# Tuning an antibody against Q9V1V9

The target is the protein with UniProt accession Q9V1V9: MSFVVIITGIPGVGKSTITRLALQRTKAKFKLINFGDLMFEEAVKAGLVNHRDEMRKLPLEIQRDLQMKVAKKISEMARQQPILLDTHATIKTPHGYLLGLPYEVIKTLNPNFIVIIEATPSEILGRRLRDLKRDRDVETEEQIQRHQDLNRAAAIAYAMHSNALIKIIENHEDKGLEEAVNELVEILDLAVKEYA

The starting antibody Fv, with VH and VL each numbered sequentially: VH: QVQLVQSGAEVKKPGASVKVSCETSGYTFTSYGISWVRQAPGHGLEWMGWISAYNGNTNYAQKLQGRVTMTTDTSTSTAYMELRSLRSDDTAVYYCARDSLYYYGMDVWGQGTLVTVSS VL: DIQMTQSPSSVSASVGDRVTITCRASQGISSWLAWFQHKPGKAPKLLIYAASSLQSGVPSRFSGSGSGTDFTLTISSLQPEDFATYYCQQAYSFPYTFGQGTRLEIK

Every structure here is predicted, and every outcome comes from comparing modelled interfaces rather than from measurement.

## The first and third heavy-chain loops

Round 1 tries VH Thr28→Met, and predicted binding stays as poor as before. Neither version settles into a reliable position on the target, so there are no contacts to interpret. The starting design remains the incumbent, the best design so far and the base for the next round.

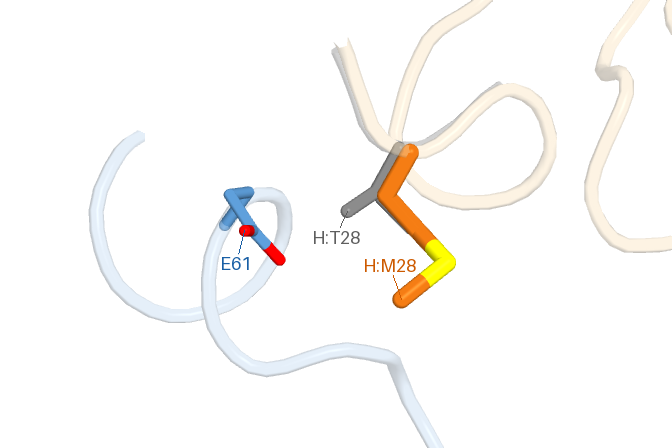
VH Thr28→Met near target Glu61, with the old binder overlaid on the new pose, the old side chain gray, the new one orange and target residues blue. Throughout, dashed lines are the polar contacts of just the one model drawn; a bond that most other predictions lack is treated as absent in the text.

Round 2 combines VH Gly33→Tyr, VH Ser100→Arg and VL Tyr92→Asp. Put simply, the antibody is expected to stick just as poorly. The added bulk and charges leave its placement uncertain, and they are dropped.

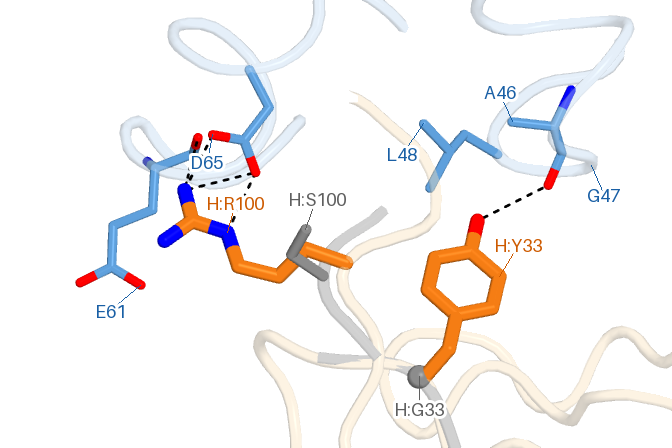
VH Ser100→Arg and Gly33→Tyr, overlaid on the new pose, with target Ala46, Gly47, Leu48, Glu61 and Asp65.

Round 3 tries VH Ser100→Arg, VH Leu101→Ile and VL Tyr92→Asp, and predicted affinity comes out even with the incumbent's. There is still no convincing way to dock, so the starting design stays.

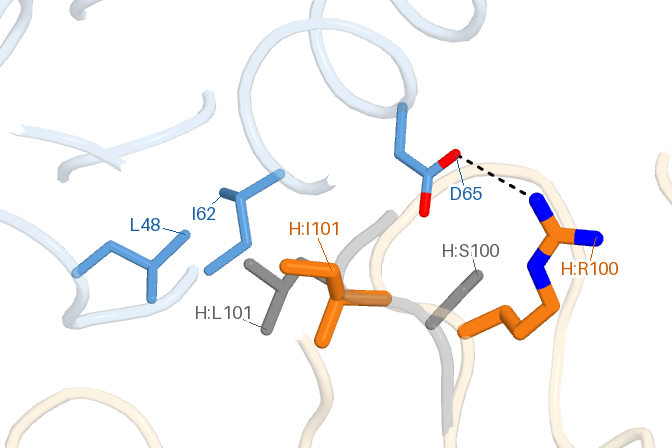
VH Leu101→Ile and Ser100→Arg, overlaid on the new pose, with target Leu48, Ile62 and Asp65.

Round 4 makes a single substitution, VH Leu101→Phe. Versus the incumbent, this variant is predicted to be by far the stronger binder, and it takes over. A defined complex appears, with the ring resting against target Leu48 and Ile62 and the residue's backbone hydrogen-bonding to target Asp65. The broad aromatic face plausibly anchors the loop on this hydrophobic patch in a way that leucine and isoleucine did not in the designs so far.

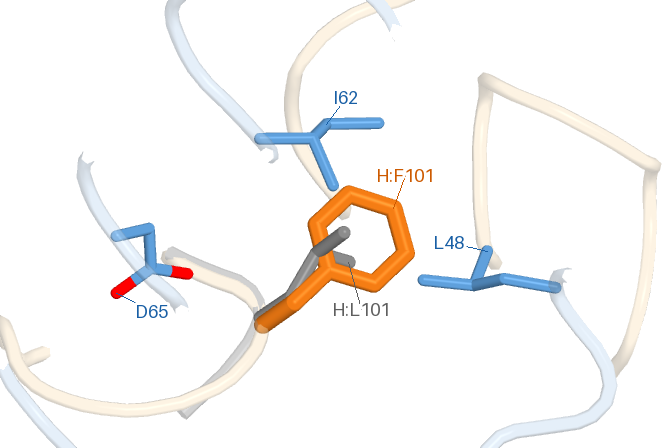
VH Leu101→Phe, overlaid on the new pose, with target Leu48, Ile62 and Asp65.

## Along the target helix from Glu61 to Lys72

Round 5 brings VH Ser31→His, VH Ser100→Arg and VL Tyr92→Asp, and the prediction is a large regression. In the incumbent, VH Ser31 sits against target Glu61 and hydrogen-bonds to it, VH Ser100 grazes target Asp65, and VL Tyr92 has no lasting partner. The variant cannot be placed reliably and is discarded. Histidine may fit badly where serine was, though its effect is not isolated.

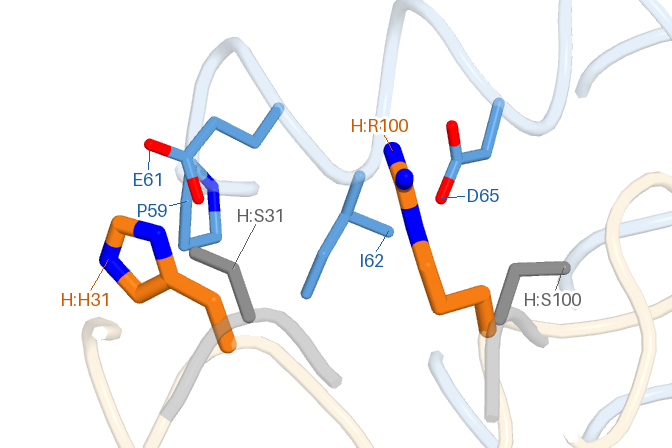
VH Ser31→His and Ser100→Arg with target Pro59, Glu61, Ile62 and Asp65.

Round 6 joins VH Tyr104→Trp to VH Ser100→Arg and VL Tyr92→Asp. The antibody is expected to stick far less tightly, so the incumbent stands. VH Tyr104 had lain against target Asp65 and Met68, whereas the variant has no dependable binding position. Crowding by the larger indole ring is one possible cause.

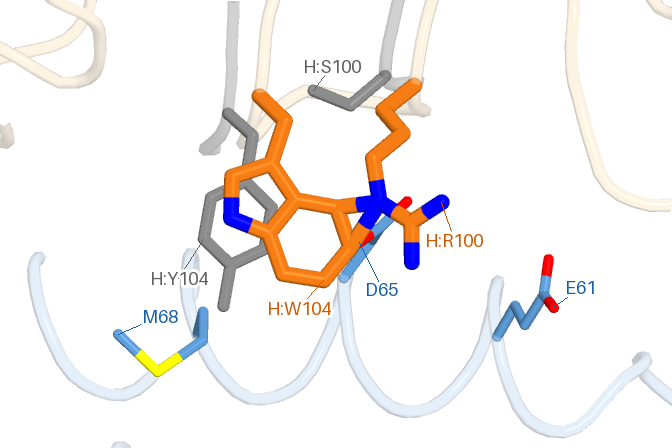
VH Tyr104→Trp and Ser100→Arg with target Glu61, Asp65 and Met68.

Round 7 tries VH Ser100→Arg and VL Tyr92→Asp with VL Ser53→Asp. Predicted affinity comes out ahead, and all three are carried forward. VH Arg100 turns a glancing contact with target Asp65 into a salt bridge. Previously idle VL position 53 forms a salt bridge with target Lys72, which also gains a hydrogen bond from VL Ser52. VL Asp92 remains unengaged.

Matching charges seem to outweigh the losses: the backbone hydrogen bonds from VH Phe101 and Tyr102 to target Asp65, and the contact of VH Tyr54 with target Leu48. Because VH Arg100 and VL Asp92 are tolerated here, either the bulkier VH residues at 31 and 104 spoiled rounds 5 and 6, or the pair needs VL Asp53 at this stage.

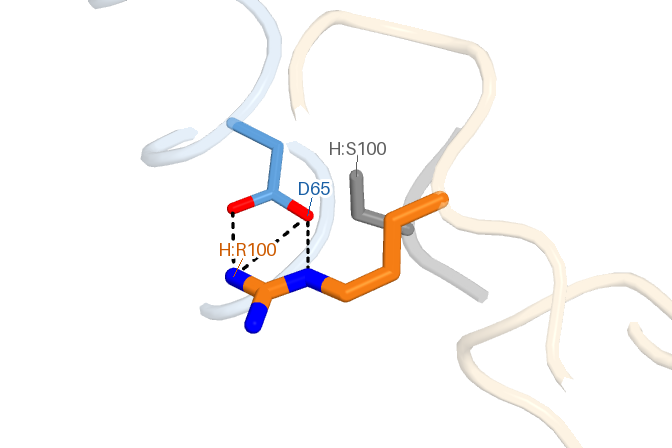
VH Ser100→Arg with target Asp65.

## Around target Leu48 and Ile62

Round 8 pairs VH Tyr54→Trp with the reversion VL Asp53→Ser. Versus the incumbent, this is predicted to be a much weaker binder, and it is set aside. VH Tyr54 had nestled against target Leu58, Pro59 and Ile62 while VL Asp53 held target Lys72, but now no trustworthy complex forms. An oversized ring, the missing charge or both could be responsible.

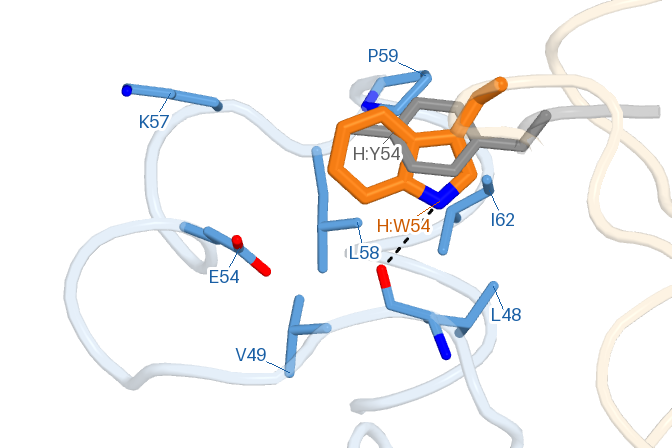
VH Tyr54→Trp with target residues including Leu48, Leu58, Pro59 and Ile62.

Round 9, VH Gly33→Leu with VH Tyr102→Phe, registers as a predicted regression and is not kept. VH Leu33 reaches target Leu48, where glycine had no steady contact. VH position 102 gives up target Ala46 and Leu48, stays against Asp65 with an added backbone hydrogen bond, and picks up Lys69.

The whole antibody also shifts. VH Ser31 meets target Pro59 and VH Trp50 meets target Ala46 and Gly47, but VH Tyr54 leaves target Leu58 and Ile62, and VH Asn55 loses its hydrogen bond to the target Gly47 backbone. Uncovering hydrophobic surface may cost more than the new contacts repay.

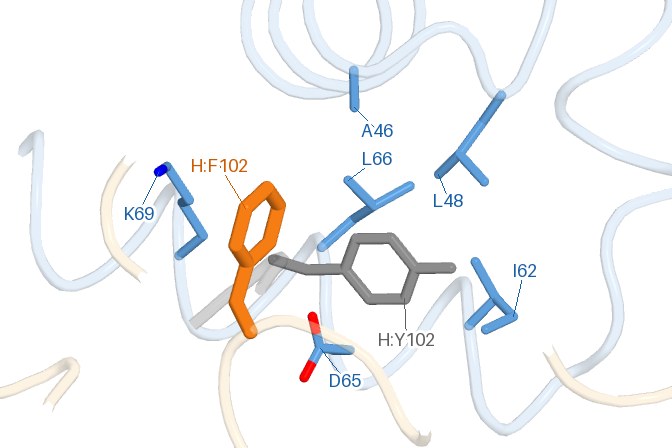
VH Tyr102→Phe with target Ala46, Leu48, Ile62, Asp65, Leu66 and Lys69.

Round 10 makes four VH substitutions: Gly33→Leu, Ser52→Thr, Tyr54→Phe and Phe101→Leu. Together they are expected to make the antibody stick more tightly, giving a new incumbent. VH Leu33 now touches target Ile62, VH Thr52 brushes Leu48, and VH Phe54 keeps the ring's place on Leu58, Pro59 and Ile62. VH position 101 moves from target Ala46 to Asp65 and Leu66.

Nearby, VH Trp50 gains target Ala46 and Leu48, and VH Asn57 hydrogen-bonds to the Leu48 backbone. Lost are the VH Asn55 bond to target Gly47, the VH Arg100 bridge to Asp65 and the VH Tyr103 contact with Lys69. Better hydrophobic coverage is a reasonable explanation, though no single substitution can claim it. Context matters: VH Phe101, decisive in round 4, is dispensable among these neighbours.

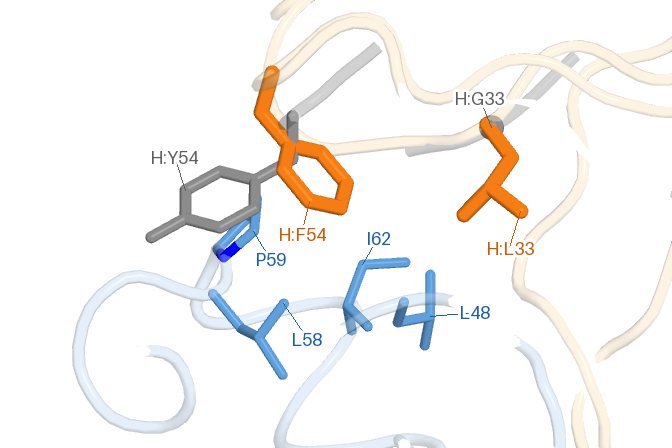
VH Tyr54→Phe and Gly33→Leu, overlaid on the new pose, with target Leu48, Leu58, Pro59 and Ile62.

Round 11 combines VH Asn55→Ser and Asn57→Arg with VL Ala34→Asn, Asp53→Ser and Tyr96→Trp. Modelled affinity comes out ahead, and all five are adopted. VH Arg57 preserves the hydrogen bond to the target Leu48 backbone, lies along Leu48 and Val49, and forms a salt bridge with Glu54. Arginine suits such a spot, with a long stem for nonpolar surface and a charged tip for the acid beyond.

It is the likeliest contributor, since the other four new residues make no steady contact, and VL Asp53 had already lost hold of target Lys72. Elsewhere, a hydrogen bond from VH Ser31 replaces a salt bridge from VH Arg100 at target Glu61, and VH Trp50 leaves target Ala46.

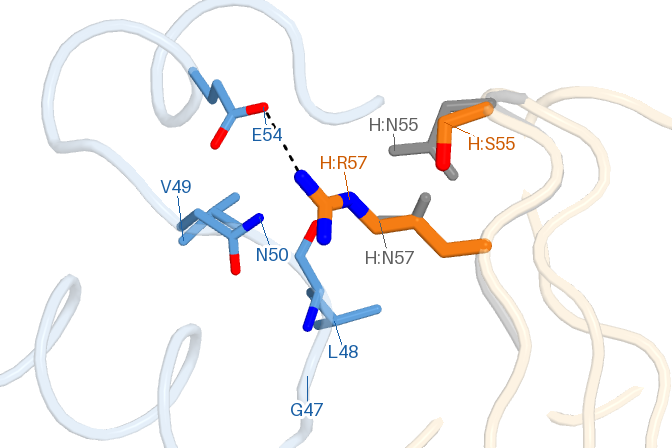
VH Asn57→Arg and Asn55→Ser with target Gly47, Leu48, Val49, Asn50 and Glu54.

## Charged target residues Glu61, Lys69 and Lys72

Round 12 tries VH Leu101→Lys, VL Trp32→Tyr and VL Asp92→Ser. Against the incumbent, the variant is predicted to be far weaker, and it is rejected. VH position 101 abandons target Asp65 and Leu66 for Leu48. VL Ser92 keeps a backbone hydrogen bond to target Lys69 but loses the salt bridge that aspartate has by now acquired. VL Tyr32 still lies against target Lys69 and Lys72, adding a hydrogen bond to the Lys69 backbone.

VH Tyr103 and Tyr104 gain target Lys72 and Met68, respectively, while VH Ser31, Trp50 and Tyr102 lose Glu61, Leu48 and Leu66. Placing a charge beside hydrophobic residues and removing a salt bridge are both plausible culprits.

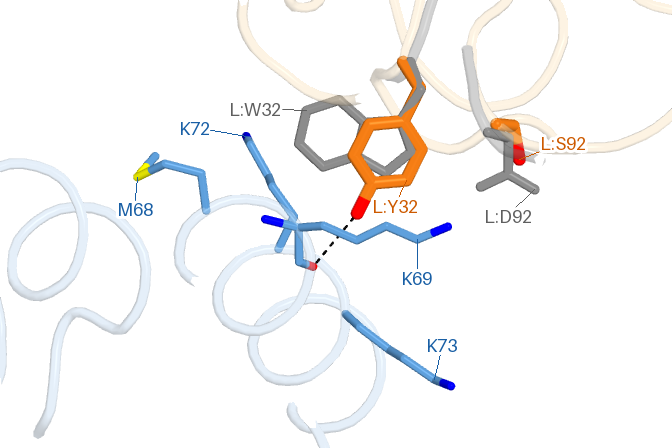
VL Trp32→Tyr and Asp92→Ser with target Met68, Lys69, Lys72 and Lys73.

Round 13, VH Ser31→Thr with VH Tyr104→His, gives a slight predicted improvement and becomes the incumbent. Threonine leans on target Glu61 where serine hydrogen-bonded. Histidine only skims target Asp65, losing the bond made by tyrosine's backbone, and VH Leu33 parts from target Ile62. These contacts do not explain the small gain.

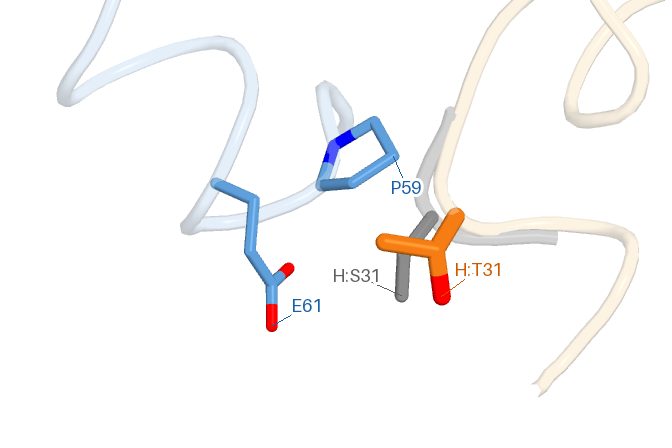
VH Ser31→Thr with target Pro59 and Glu61.

Round 14 introduces VH Ala53→Pro, VL Ala50→Asp and VL Ser93→Thr. Put simply, the antibody is expected to stick about as before, so the incumbent stays. None of these positions had a steady partner, and only VL Asp50 finds one, in a salt bridge with target Lys72. VH Tyr102 also settles against target Asp65. The new ion pair may barely repay the cost of shedding its water.

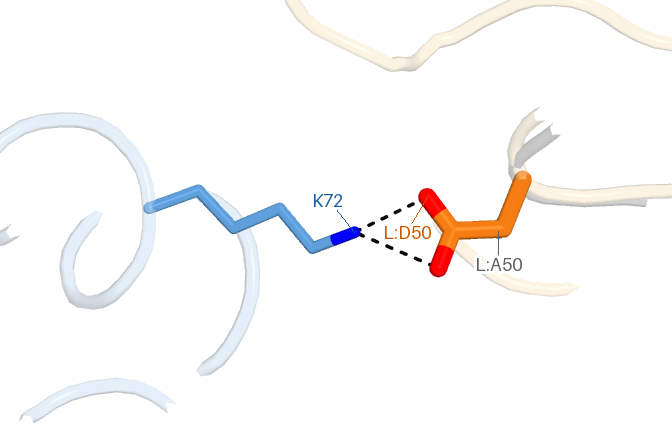
VL Ala50→Asp with target Lys72.

## The whole interface

The best design comes from round 13, with a confidently modelled interface and far better predicted binding than the start: VH: QVQLVQSGAEVKKPGASVKVSCETSGYTFTTYLISWVRQAPGHGLEWMGWITAFSGRTNYAQKLQGRVTMTTDTSTSTAYMELRSLRSDDTAVYYCARDRLYYHGMDVWGQGTLVTVSS VL: DIQMTQSPSSVSASVGDRVTITCRASQGISSWLNWFQHKPGKAPKLLIYAASSLQSGVPSRFSGSGSGTDFTLTISSLQPEDFATYYCQQADSFPWTFGQGTRLEIK

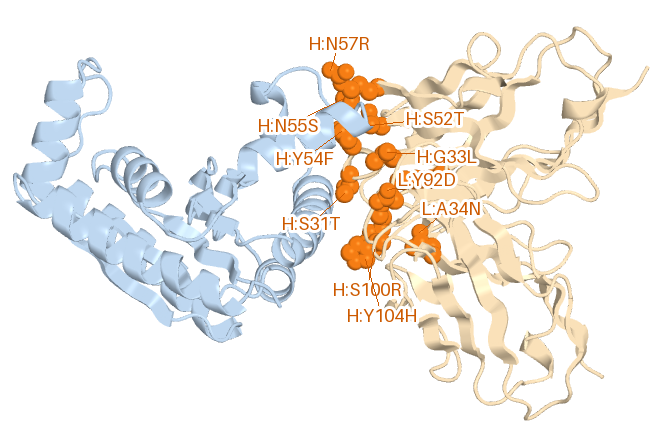
The final complex, with the target pale blue, the binder pale orange and side chains that differ from the start as orange spheres.

The predictions favor nonpolar side chains over the target's hydrophobic surface: VH Trp50 on Leu48, VH Phe54 on Leu58, Pro59 and Ile62, VH Leu101 on Leu66, and VL Phe94 on Ala46. Aromatic residues line the helix, where VH Tyr102, VH Tyr103 and VL Trp32 together cover target Leu66, Met68, Lys69 and Lys72, and the tyrosines' backbones hydrogen-bond to Asp65.

Around that core they favor complementary polar residues: a long positive side chain at VH 57 for target Glu54 and its neighbouring loop, an acid at VL 92 for Lys69, and a small residue at VH 31 beside Glu61. VH Asn59 and VL Ser30 add hydrogen bonds to the target's Ala46 backbone and Glu76.

They lean against tryptophan at VH 54 or 104, histidine at VH 31, lysine at VH 101 and removing an engaged salt bridge, although each was tested only alongside other substitutions. An extra ion pair alone is no promise of tighter predicted binding, and the favored designs match charges while keeping the hydrophobic surface covered.